# Reading a minibinder interface, swap by swap

The target is a polymerase beta nucleotidyltransferase domain-containing protein from Pseudomonadota: MPLDLRPDHLAMVMAILHRQVPDREVWAFGSRAKGGARRTSDLDLCVIGQTPLPYETAAHLRMDFSESDIPYTIDLVDWANTSPAFRRIIESERVVIKKPCG

The starting design is a 92-residue minibinder: NREIRITKEIIEVAQKQVDVLKNGSKKEVEEESLKHMEELEKLYKEIGAEEALKFLKLAMELAKDIEKNRKKLAFMFEVILDRAKKDLRALQ

Binder helices 3 and 4 lie against a helical stretch of the target running from Y55 to E67. It mixes nonpolar surface (Y55, A58, A59, M63) with polar and charged groups (E56, R62, S66, E67). Nearby are the target's P52–P54 loop and N81–S83 segment.

All structures and outcomes here are computed predictions, not measurements. Each mutant swaps binder residues in the running best, which is initially the starting design.

## 1. F75→G

Binder F75, on helix 4, rests against target R62, M63 and S66. The mutant scores far below the starting design, with no reliable docking predicted. Glycine probably costs both packing surface and helix stability.

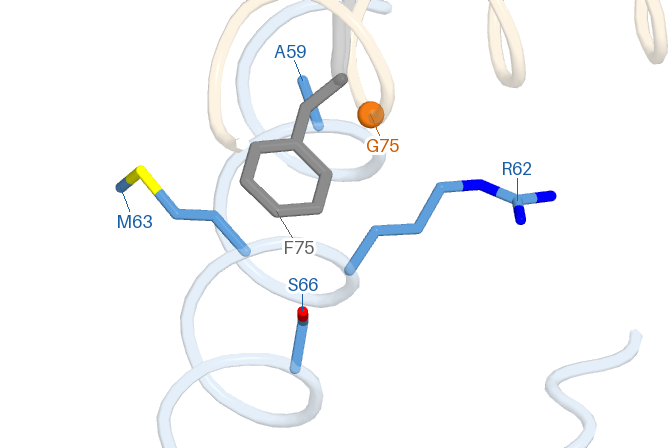
F75→G beside target A59, R62, M63 and S66, with the old side chain gray, the new one orange and target residues blue. Throughout, dashed lines are the polar contacts of just the one model drawn; the description keeps to bonds found in a majority of the models.

## 2. E51→F

On helix 3, binder E51 leans against target Y55. Phenylalanine here scores far below the running best, and the binder's placement becomes uncertain. Two aromatic rings could in principle pack together, so the contacts do not explain the drop.

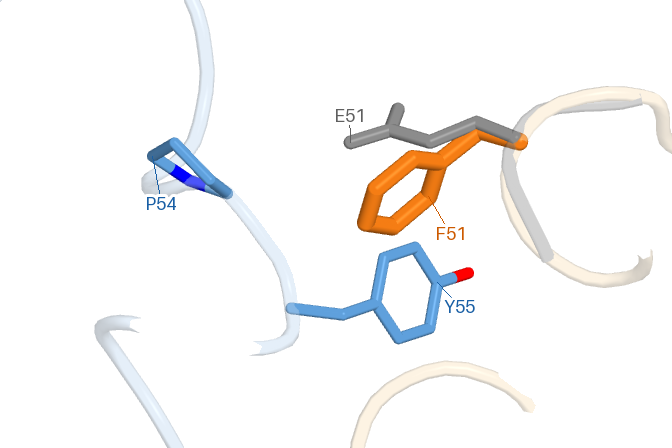
E51→F near target P54 and Y55, overlaid on the earlier design's pose.

## 3. A52→Y + V79→L

Binder A52 touches target Y55 from helix 3, while binder V79 meets target Y55, A58 and A59 from helix 4. Together the swaps score far below the running best, yielding no dependable complex. Both add bulk and may crowd a close fit, though neither can be blamed individually.

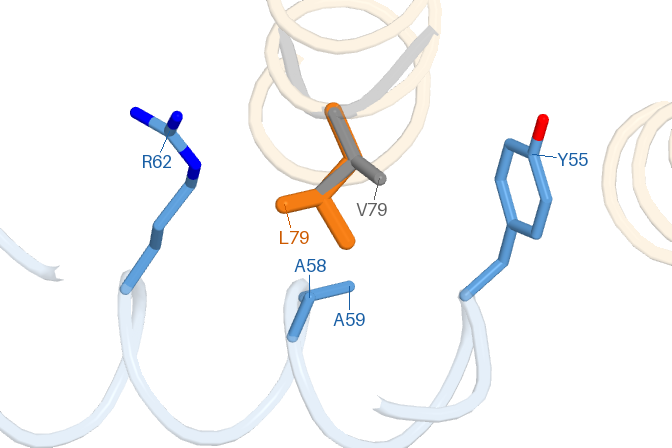
V79→L among target Y55, A58, A59 and R62, overlaid on the earlier design's pose.

## 4. D82→A

Binder D82, on helix 4, forms a salt bridge with target R62. With alanine, the design scores far below the running best and has no clear binding orientation. A methyl group cannot pair with arginine's positive charge, which likely accounts for the loss.

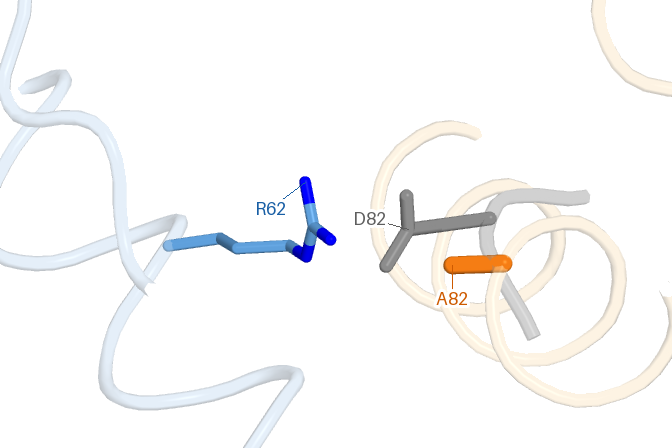
D82→A beside target R62.

## 5. L58→M + F75→I

Binder L58, on helix 3, contacts target E56, and binder F75 covers target R62, M63 and S66. This mutant scores above the running best, and both swaps carry forward.

M58 still meets target E56, while I75 keeps target R62 and M63 but leaves S66. Binder K86 gains contact with target N81, binder E78 leaves target R62, and binder R83 loses a salt bridge to target D78. Compact isoleucine and flexible methionine may let the helices settle better, but their contributions cannot be separated.

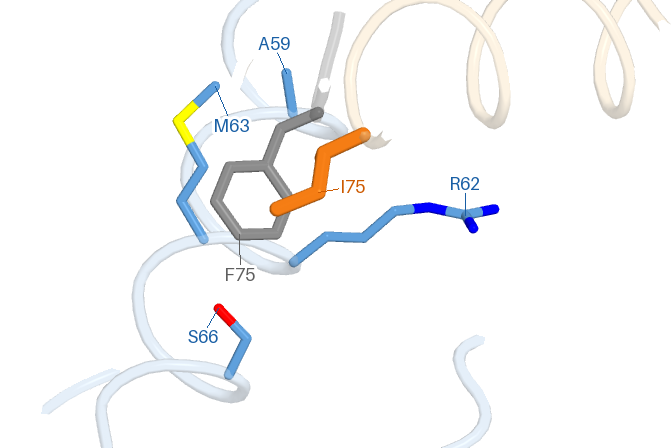
F75→I beside target A59, R62, M63 and S66.

## 6. K71→S + I75→W

On helix 4, binder K71 grazes target S66, and binder I75 sits against target R62 and M63. The pair scores far below the running best, and no convincing complex emerges. Tryptophan may be too large here, although shortening the lysine could also matter.

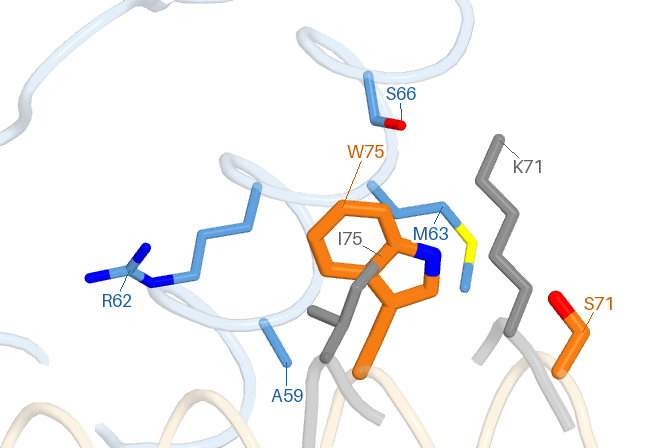
K71→S + I75→W near target A59, R62, M63 and S66.

## 7. E51→V + R83→M

Both binder residues touch target Y55, and R83, on helix 4, also hydrogen-bonds to the backbone of target L53. The mutant scores far below the running best, with its docking unresolved. Two charged side chains become nonpolar, so lost polar interactions are a plausible cause, but either swap could be responsible.

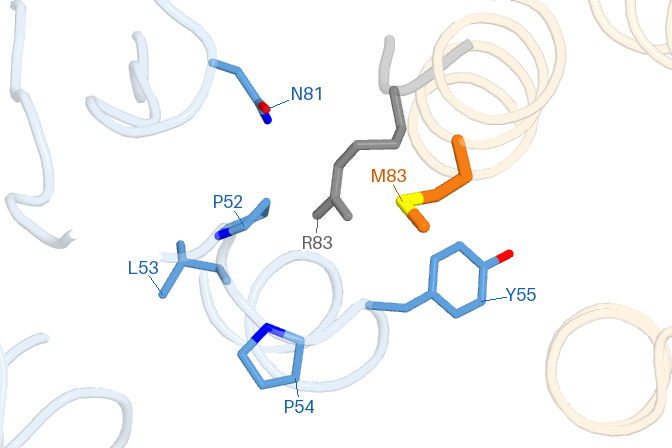
R83→M near target P52, L53, P54, Y55 and N81.

## 8. R83→E

Binder R83, with its contacts to target L53 and Y55, now changes alone. Reversing its charge scores far below the running best.

E83 still touches target Y55 but loses the L53 bond, and binder E51 gains a hydrogen bond to the target Y55 backbone. Glutamate is shorter than arginine and cannot donate a hydrogen bond to a carbonyl. Its negative charge may also be unwelcome near target D78.

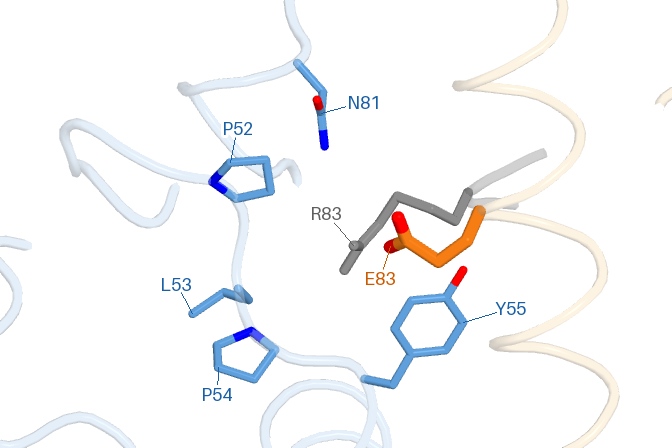
R83→E near target P52, L53, P54, Y55 and N81.

## 9. I75→Y + R83→H

Binder I75 contacts target R62 and M63, while binder R83 reaches target L53 and Y55. This combination scores far below the running best.

Both new residues keep those contacts. Y75 adds a hydrogen bond to target S66, and H83 adds packing with target P52. Binder D82 and R89 gain hydrogen bonds to target N81, but D82 gives up its salt bridge with target R62. That loss may outweigh the gains: extra contacts need not make a better interface.

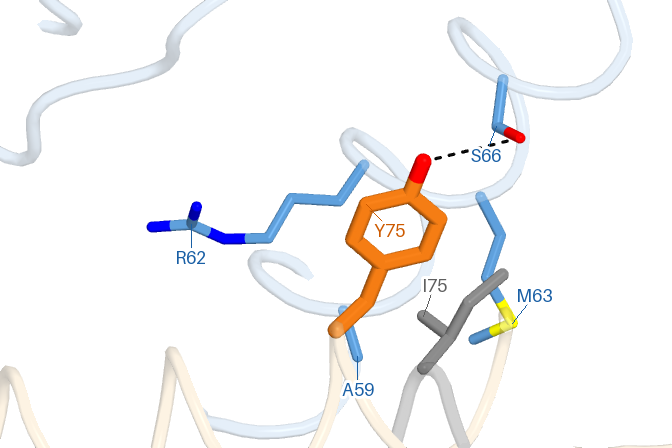
I75→Y beside target A59, R62, M63 and S66.

## 10. I75→Q

Binder I75 presents a branched hydrocarbon to target R62 and M63. Glutamine in its place scores below the running best.

Q75 touches the same pair, yet binder D82 loses its bridge to target R62 and binder K86 leaves target N81. A polar amide probably suits this packing site less well and may shift the helix.

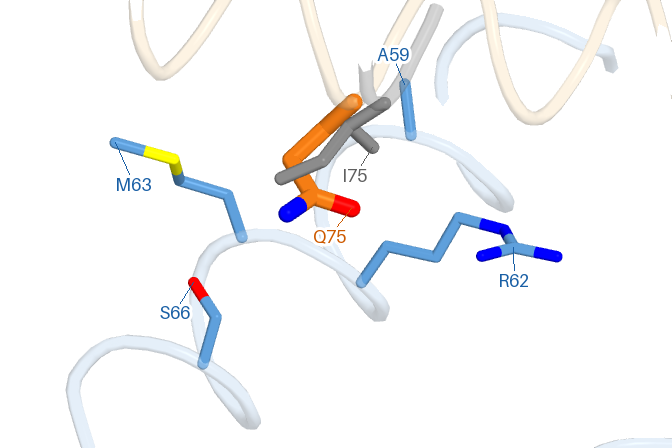
I75→Q beside target A59, R62, M63 and S66.

## 11. V79→W

In the running best, binder V79 nestles among target Y55, A58, A59 and R62. The tryptophan mutant scores far below it and cannot be placed with confidence. The target's small alanines probably allow a close approach that leaves no room for a double ring.

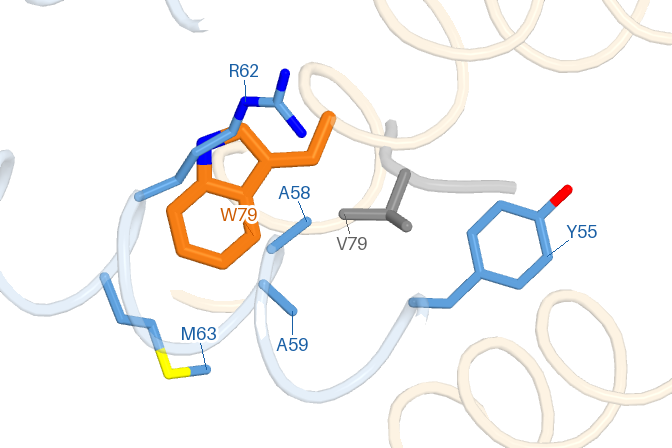
V79→W among target Y55, A58, A59, R62 and M63.

## 12. K72→R

Binder K72, on helix 4, lies against target M63. Arginine scores above the running best and is kept.

R72 retains that packing and adds a salt bridge to target E67, the likely source of the gain. Meanwhile, binder R83 picks up target P52 and loses its bond to the target L53 backbone, suggesting that this bond is dispensable.

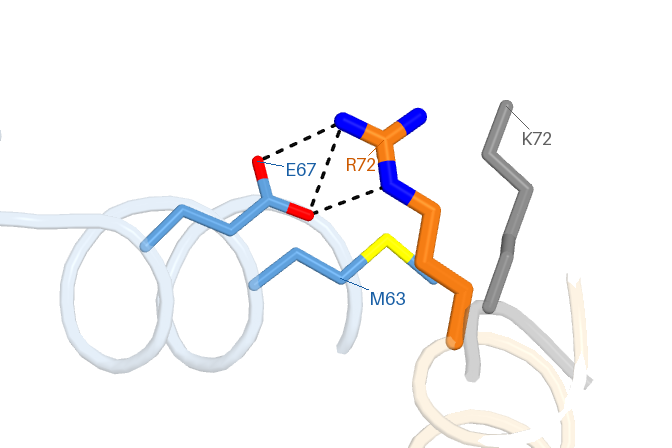
K72→R beside target M63 and E67.

## 13. K86→A

Farther along helix 4, binder K86 touches target N81. The mutant scores above the running best and replaces it.

A86 still meets target N81, so the contacts offer no clear explanation. Alanine may help by favoring the helix and removing a long, flexible charged group.

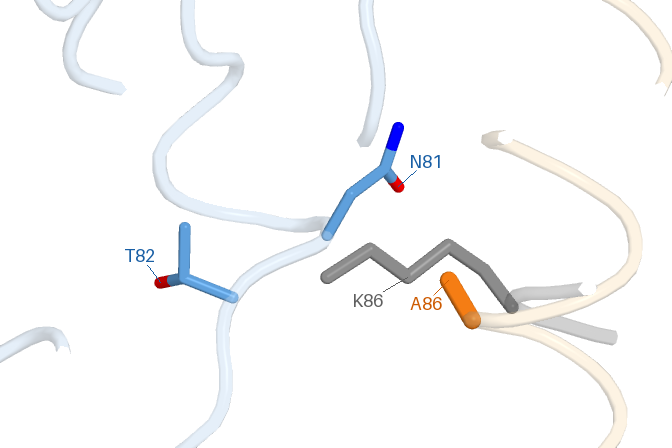
K86→A beside target N81 and T82.

## 14. V79→Y + R89→N

Binder V79 contacts target Y55, A58, A59 and R62. Binder R89, late in helix 4, hydrogen-bonds to the target N81 backbone and touches target S83. Changing both scores far below the running best.

Y79 bonds to the target L53 backbone but loses target A59, and N89 makes no lasting contact. Binder E51 gains a bond to the target Y55 backbone. Crowding by tyrosine, asparagine's shorter reach, or both could explain the result.

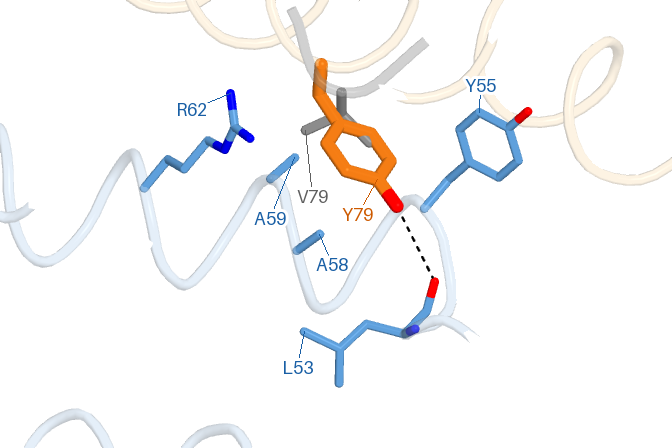
V79→Y among target L53, Y55, A58, A59 and R62.

## 15. E51→L

Binder E51 still rests on target Y55. Leucine scores about level with the running best, so glutamate stays. L51 only brushes the tyrosine, suggesting that this contact contributes little in the current design.

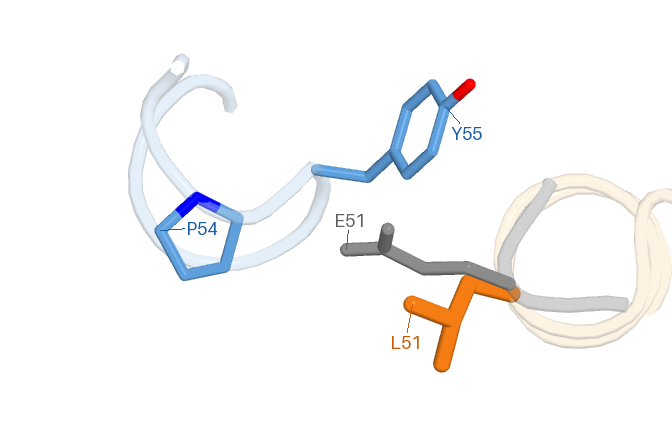
E51→L near target P54 and Y55.

## 16. E51→F + R89→Y

Binder E51 meets target Y55, and binder R89 engages target N81 and S83. The mutant scores roughly the same as the running best and is not adopted.

F51 lies against target Y55, while Y89 loses the backbone bond and skims target S83 and P84. E51→F was very costly in mutant 2, so its effect apparently depends on the other swaps present.

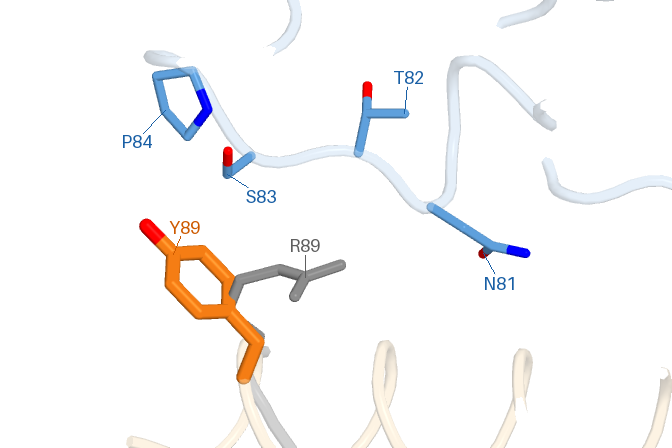
R89→Y near target N81, T82, S83 and P84.

## What the target wants

The best design overall carries L58→M + K72→R + F75→I + K86→A and scores far above the start, with a confidently predicted interface: NREIRITKEIIEVAQKQVDVLKNGSKKEVEEESLKHMEELEKLYKEIGAEEALKFLKMAMELAKDIEKNRKRLAIMFEVILDRAKADLRALQ

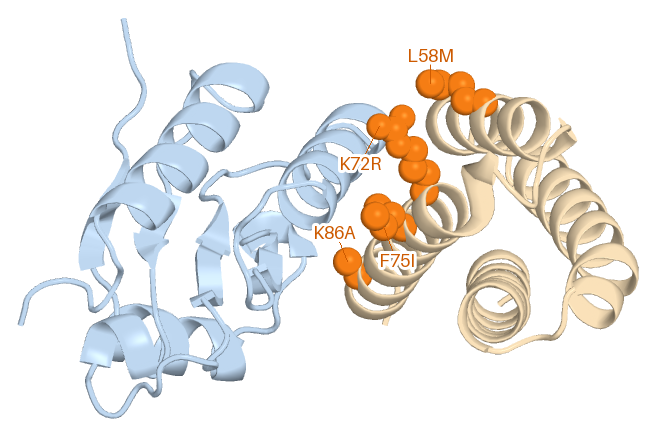
The final complex, with the target pale blue, the binder pale orange and side chains that differ from the start as orange spheres.

The predictions favor compact nonpolar side chains in the middle of binder helix 4: I75 against target R62 and M63, and V79 against target Y55, A58, A59 and R62. From helix 3, binder A52, F55 and M58 add packing around target Y55 and E56.

Around this center, they favor matched charges, pairing binder D82 with target R62 and binder R72 with target E67. They also favor arginine at binder position 83, beside target P52 and Y55, and alanine over lysine at binder position 86. Binder positions 51 and 89 appear more tolerant, though only in some combinations.

For predicted binding, avoid glycine or glutamine at binder position 75, tryptophan at 79, loss of the acid at 82 and a negative charge at 83. Tryptophan or tyrosine at 75, tyrosine at 52 and other enlargements at 79 also look unfavorable, although that evidence comes from paired swaps.